# Reshaping a minibinder for haloacid dehalogenase

The target was haloacid dehalogenase.

Target sequence: MIASRITKAILVDAVHVFVRKDGSIDGQLHALLKQYPHRKILLTGADDVQMERFGLLKMPYEVFTLKHHPEKSDPAYYRKMLDHFALTSHDVVYFEHDAQAVVSARSVGIRTFHYDQDAKDLLALKEFLDMHFECESA

Starting binder sequence: SVAAIERQVRRLARRFRRFLRSGQDPAERQALQREAQRLVRQLEPYDLDRADRLERRLYRLGKLALEANGNPANIAEGLRFLRKNFPDIAAED

Structure prediction before any mutation:
Amino acid sequence: MIASRITKAILVDAVHVFVRKDGSIDGQLHALLKQYPHRKILLTGADDVQMERFGLLKMPYEVFTLKHHPEKSDPAYYRKMLDHFALTSHDVVYFEHDAQAVVSARSVGIRTFHYDQDAKDLLALKEFLDMHFECESA
Amino acid sequence: SVAAIERQVRRLARRFRRFLRSGQDPAERQALQREAQRLVRQLEPYDLDRADRLERRLYRLGKLALEANGNPANIAEGLRFLRKNFPDIAAED
Repeated sequence: MIASRITKAILVDAVHVFVRKDGSIDGQLHALLKQYPHRKILLTGADDVQMERFGLLKMPYEVFTLKHHPEKSDPAYYRKMLDHFALTSHDVVYFEHDAQAVVSARSVGIRTFHYDQDAKDLLALKEFLDMHFECESA
Repeated sequence: SVAAIERQVRRLARRFRRFLRSGQDPAERQALQREAQRLVRQLEPYDLDRADRLERRLYRLGKLALEANGNPANIAEGLRFLRKNFPDIAAED
């Protein structure tokens, strides 16, 4: 019997990826995410002031934060996030712009794509997501 | 104040320089990253554009610090980045 693992959520870095500091959403990225039926969760470190300033209270997806305690650079951020949603690291895929956060997420077993905030390579991101979802259908 | 935050930014840049010139201790690298994030947050209420420019500089420096781990070419690139982007501490050399 082959055990099948199905991705339950796509974790999305918020500021510099899904949203800009002025609160505007990256429309092409949002359109890409709409192609997938999976739950989307925005991950941020934002405190209450930053949540308002960066427009994170008005996002189309659920937003998770620990208000910098701890930062995404600390693996405990991702462990607490998974516990909060009752998910395991195998239940999610993630993309993130911050190299330290990428290392941090990978250290707890989260499949993580490093999405360069300047290059904004949506094709490479789509390939990453599709690759993981193709494995699920096999 | 902004002046106090900028003074702390210069101190942080000196810590990054020392880190690059030494054994690249992973615990110090993480401490540098935490302090970088804290200073950007402190600056945001005063000047969001200035905080964003600081964040981009410190992000690039943090990435170079992460990549420096035992790689002489990457260490040299980090030191060049510091000289170009943090000129106040470059003048100390």

Every structure and binding outcome here was predicted by computer, not measured.

## Helices 2 and 3 around target H97 and Q100

The first step changed the binder's Q to E at position 33 and V to L at position 40, both in helix 2. Q33 had rested against target Q100, while V40 grazed target K21. This form was predicted to grip far less tightly than the starting design, which remained the parent, the best design so far. It could not be placed reliably on the target, so no contacts explained the loss.

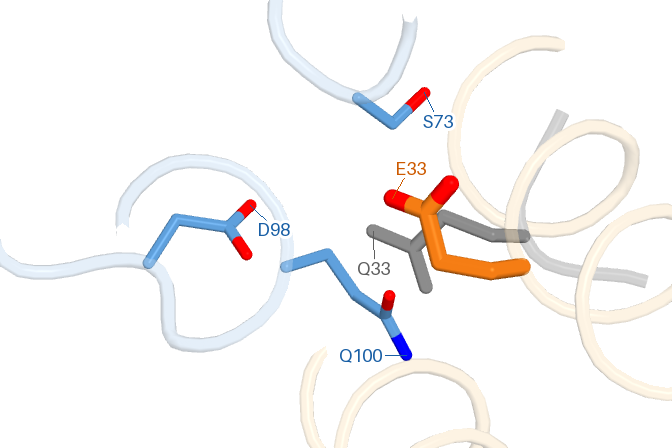
Q to E at position 33, overlaid on the parent's pose near target S73, D98 and Q100, with the old side chain gray, the new one orange and target residues blue. Throughout, dashed lines are the polar contacts of just the one model drawn; a bond that most other predictions lack is treated as absent in the text.

Next came Y to E at position 59, in helix 3. Y59 had hydrogen-bonded to the backbone of target H97 and leaned on target D98. The modelled complex became far more stable, making this the new parent. E59 hydrogen-bonded to target H97, and the backbone of binder G62 gained a bond to target Q100. These polar contacts probably outweighed the repulsion between E59 and nearby target D98.

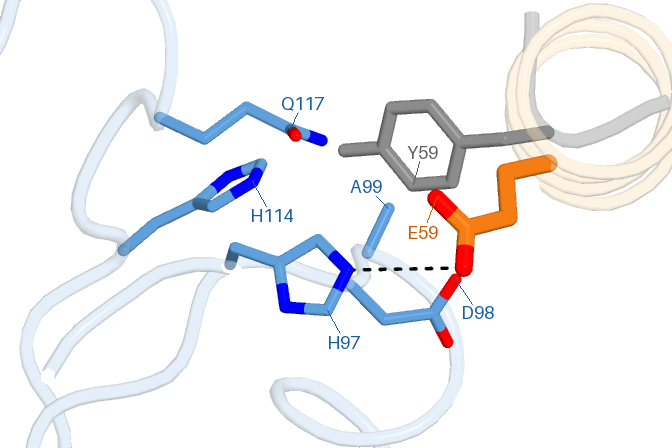
Y to E at position 59, with target H97, D98 and Q117.

The third step combined R to L at position 29 with P to E at position 45. R29 had lain against target Q100, and P45 had brushed target R53. The pair produced much weaker predicted binding and was dropped. E45 formed a salt bridge with target R53, while L29 hardly reached target Q100. A new charge pair was evidently no guarantee of improvement.

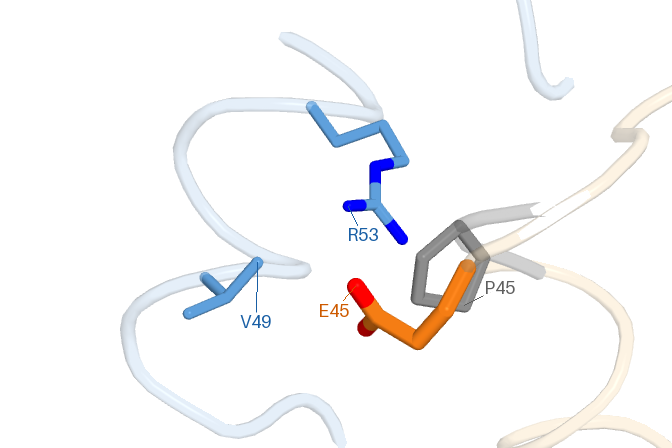
P to E at position 45, with target V49 and R53.

R to L at position 29 was then paired with Q to H at position 33. Both original residues had contacted target Q100. This binder was predicted to outbind the parent and replaced it. Both new residues met target Q100, and H33 also lay against target E71 and S73, hydrogen-bonding to the serine. Histidine's polar ring may suit this polar patch, though the step did not separate the two mutations.

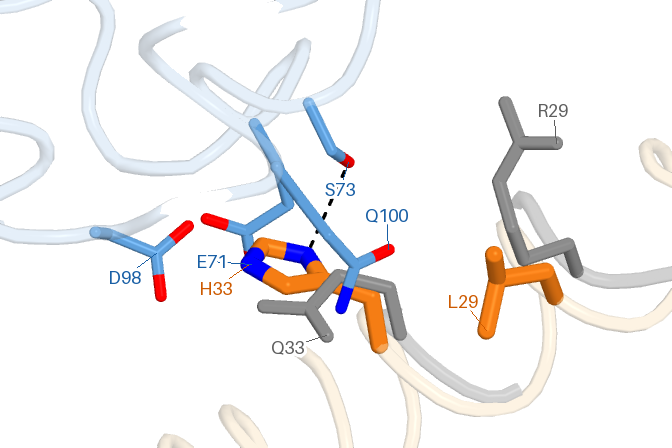
Q to H at position 33 and R to L at position 29, with target E71, S73 and Q100.

## The contacts with target K21 and S73

The fifth step made E to F at position 44 and L to K at position 66. On the target, E44 had a salt bridge to K21, a hydrogen bond to Q50 and contact with F54, while L66 nestled against A99, Q100 and V103. Predicted recognition deteriorated sharply, and the parent stayed. No dependable pose emerged. Losing a charge pair or putting a charge against a largely nonpolar patch could each have been responsible.

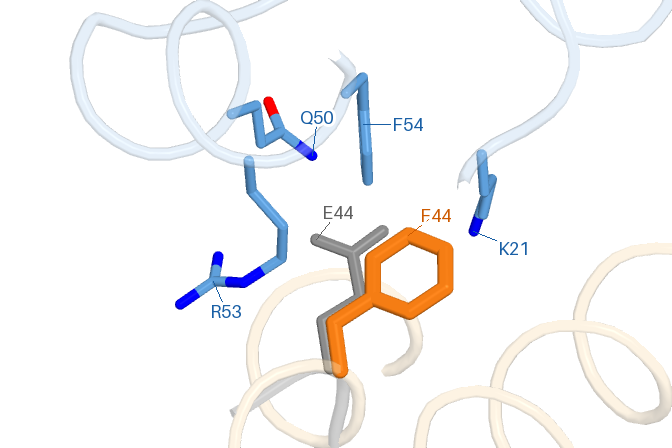
E to F at position 44, overlaid on the parent's pose near target K21, Q50 and F54.

H to S at position 33 came with E to Y at position 55. H33 had touched target E71, S73 and Q100, and E55 had touched target H16 and paired with target K21. This form was predicted to hold the target far less tightly and was discarded. Its placement was uncertain, but serine offers less surface than histidine, and tyrosine lacks the charge to pair with lysine.

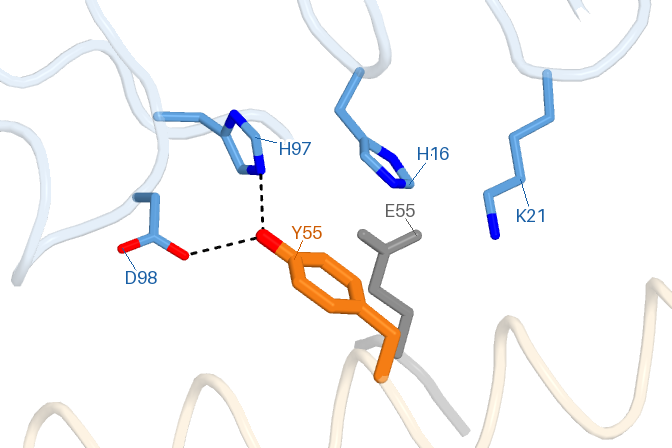
E to Y at position 55, with target H16, K21, H97 and D98.

H to N at position 33 was tried alone, replacing the ring that hydrogen-bonded to target S73. The complex was predicted to be about as stable as before, so H33 stayed. N33 kept that bond and the contact with target Q100, but not the one with target E71. Reaching the serine with a polar group may have mattered more than having a ring.

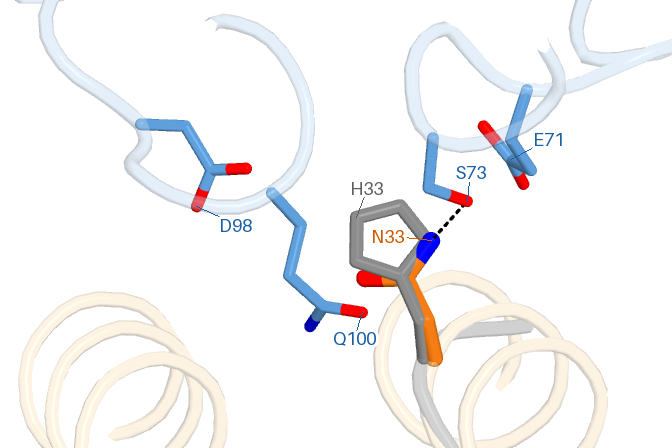
H to N at position 33, with target E71, S73 and Q100.

The eighth step made E to Q at position 55 and G to K at position 62. E55 had formed a salt bridge with target K21, while G62 skimmed target Q100. The result was far weaker computed binding, and neither mutation was kept. Without a trustworthy pose, the cause stayed open: glutamine removes a charge, and lysine may not fit where glycine sat.

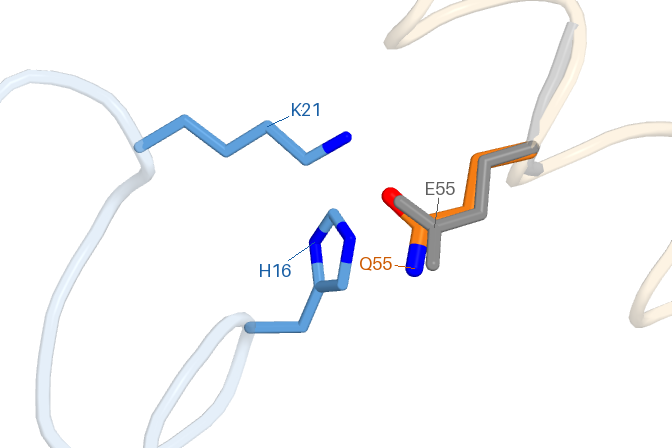
E to Q at position 55, overlaid on the parent's pose near target H16 and K21.

Then came H to I at position 33 with G to V at position 62. H33 had bonded to target S73, and G62 had only fleeting contact with target Q100. This binder was predicted to underperform the parent by a wide margin and was set aside. I33 touched only target Q100, which V62 scarcely reached. Isoleucine's side chain cannot hydrogen-bond, a plausible cost, although valine may have contributed.

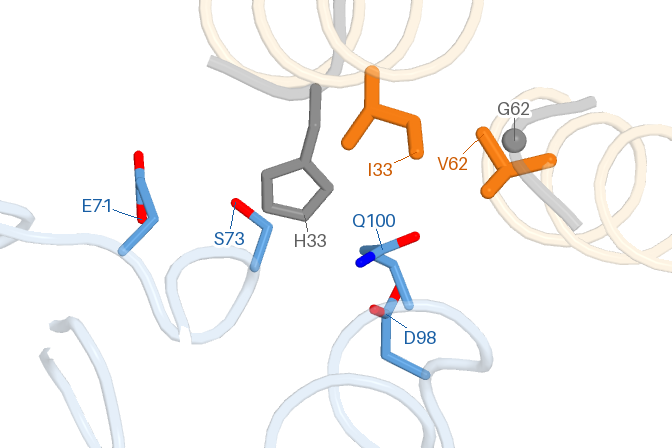
H to I at position 33 and G to V at position 62, with target S73 and Q100.

## Helix 3 beside target H97, Q117 and D118

The tenth step was E to G at position 59. In the parent, E59 hydrogen-bonded to target H97 and Q117 while sitting near target D98. Modelled recognition fell steeply, so glutamate stayed. G59 made no lasting target contact, suggesting that relief from charge repulsion could not repay the lost bonds.

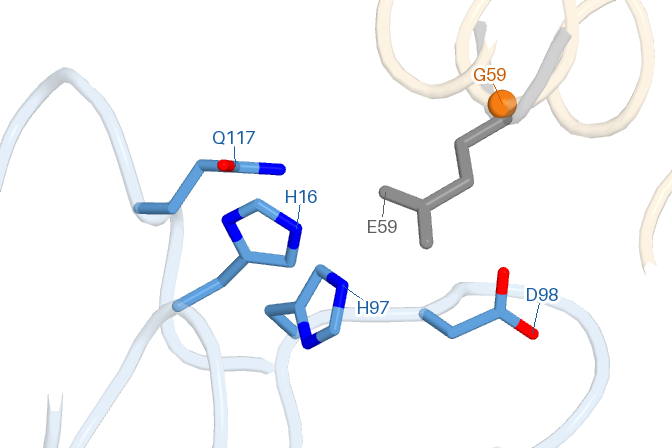
E to G at position 59, with target H97, D98 and Q117.

E to D at position 59 shortened that same link to target H97 and Q117 by one carbon. The aspartate form was predicted to grip far less tightly and was rejected. D59 made neither hydrogen bond but remained near target D98. It apparently paid for the negative charge without having the reach that made glutamate useful.

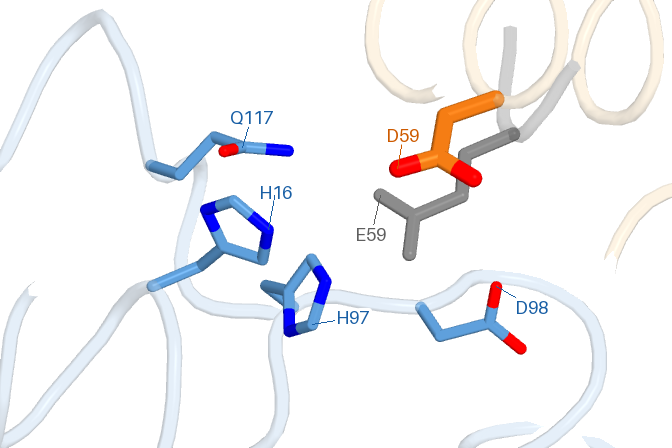
E to D at position 59, with target H97, D98 and Q117.

The next step joined R to E at position 56 with L to F at position 66. R56 had a hydrogen bond to target Q117 and a salt bridge to target D118, and L66 had met target A99, Q100 and V103. The predicted complex was less stable, and the parent stood. The binder shifted, with E56 pairing with target K21 and F66 lying against target A99 and H114. Either the reversed charge or the larger ring could have moved it.

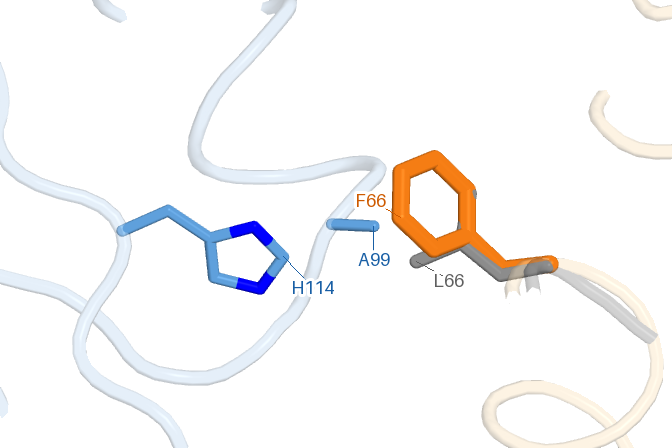
L to F at position 66, with the parent overlaid on the new pose near target A99 and H114.

R to Y at position 56 replaced the same partner of target Q117 and D118, this time alone. It left predicted binding essentially unaltered, and R56 was retained. Y56 lay against both target residues and hydrogen-bonded to D118, while binder E44 and D52 gained salt bridges elsewhere. A positive charge at position 56 therefore seemed dispensable when other contacts took its place.

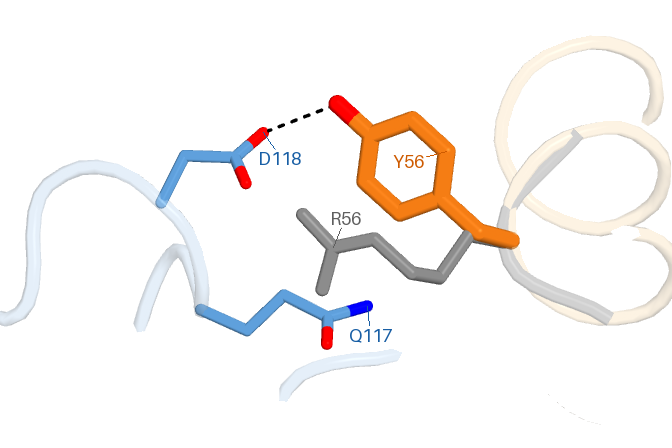
R to Y at position 56, with target Q117 and D118.

## Around target E71, S73 and A99

The fourteenth step made Q to V at position 30 and K to E at position 63. Q30 had hydrogen-bonded to the backbone of target S73, and K63 had rested on target A99 and H114. This binder fell far short of the parent in predicted binding and was dropped. V30 only grazed the target, E63 kept just target A99, and binder H33 lost target S73. Losing both bonds to that serine may have hurt, as may the charge reversal.

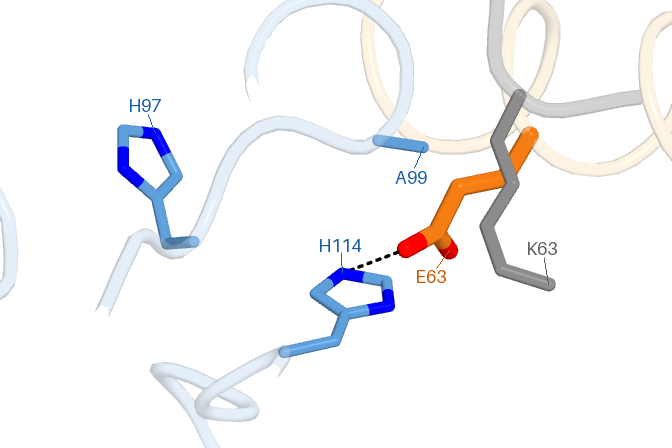
K to E at position 63, with target H97, A99 and H114.

Q to R at position 37 changed a helix 2 residue that leaned on target E71. Recognition was predicted to continue much as before, so the parent was unchanged. R37 kept the contact and added a salt bridge to the same glutamate. Charged groups give up favorable contact with water when they pair, which may explain the lack of a clear gain.

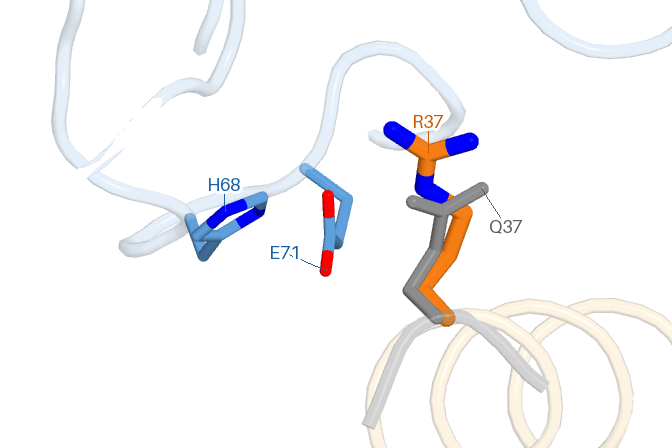
Q to R at position 37, with target H68 and E71.

Q to K at position 37 followed, together with D to P at position 49. Q37 had touched target E71, while D49 had no consistent target partner. The modelled complex was more stable, and both mutations entered the parent. K37 still touched target E71 but formed its salt bridge with target D98, to which binder H33 gained a hydrogen bond. P49 made no steady contact. Engaging that aspartate may have helped, but proline might also have stiffened the start of helix 3.

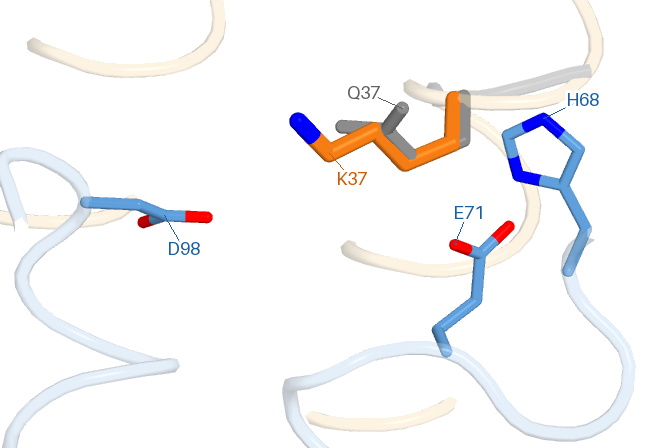
Q to K at position 37, with target H68, E71 and D98.

## The contacts with target F54 and V103

The seventeenth step combined R to H at position 34 with E to Q at position 44. R34 had brushed target E71, and E44 had engaged target K21, Q50 and F54. The pair produced much weaker predicted binding and was not kept. H34 met target E71 and bonded to target S73, but Q44 retained only the bond to target Q50. The missing salt bridge to target K21 was a likely cause, though it was not tested alone.

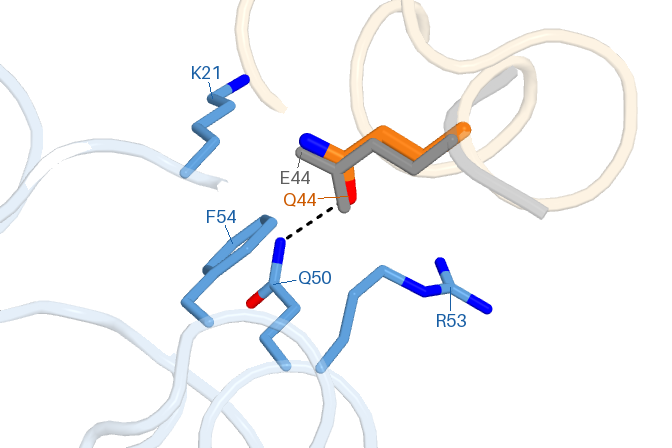
E to Q at position 44, with target K21, Q50 and F54.

R to D at position 60 came with L to Y at position 66. R60 had paired with target D118, and L66 had covered target A99, Q100 and V103. This binder was predicted to underperform the parent, which stayed. D60 had no steady partner, Y66 touched only target V103, and binder H33 and E59 lost hydrogen bonds. The lost salt bridge, a poorly fitting ring or both could account for the decline.

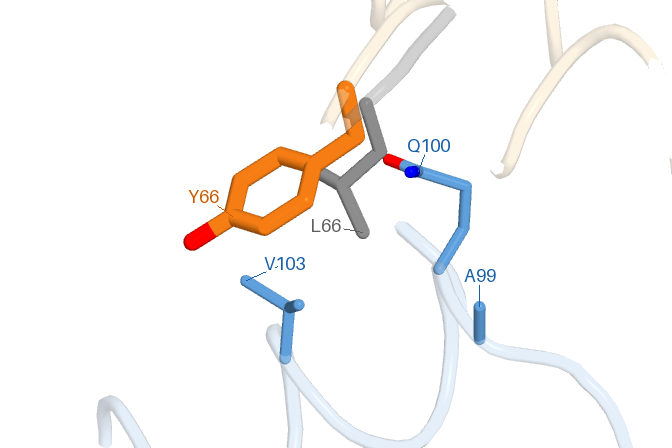
L to Y at position 66, with target A99, Q100 and V103.

## The whole interface

The best design came from the sixteenth step and was predicted to bind far better than the start, with a confidently modelled interface. It carried R to L at position 29, Q to H at position 33, Q to K at position 37, D to P at position 49 and Y to E at position 59.

Final binder sequence: SVAAIERQVRRLARRFRRFLRSGQDPAELQALHREAKRLVRQLEPYDLPRADRLERRLERLGKLALEANGNPANIAEGLRFLRKNFPDIAAED

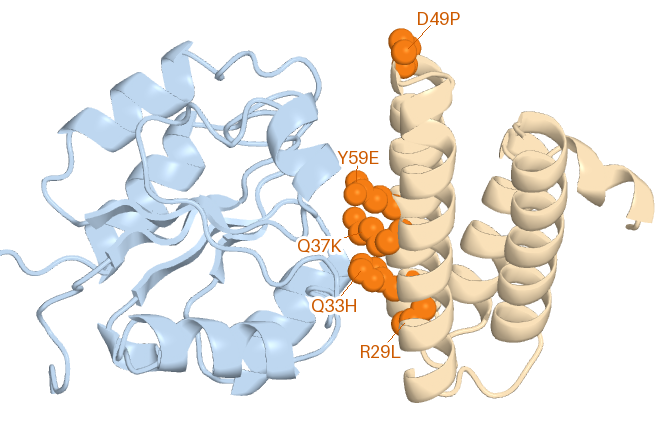
The final complex, with the target pale blue, the binder pale orange and side chains that differ from the start as orange spheres.

The predictions favored a largely polar binding face with side chains of suitable reach. The clearest case was glutamate at binder position 59, long enough to bond to target H97 and Q117, where tyrosine, glycine and aspartate all fared far worse. Position 33 favored histidine or asparagine bonding to target S73, whose backbone was held by binder Q30. Position 56 accepted arginine or tyrosine against target Q117 and D118. Lysine at position 37, reaching target D98, was favored together with proline at position 49.

Evidence from paired mutations was less direct, but it favored keeping binder E44 and E55 beside target K21, R60 beside target D118, K63 against target H114, a small G62, and L66 on target A99 and V103. Binder R41 engaged target Q50, H68 and E71 but was never varied. The predictions argued against neutralizing the acids facing target K21, putting nonpolar residues in place of the partners of target S73, and placing an aromatic or charged side chain at binder position 66. An extra salt bridge was not enough by itself to improve predicted binding.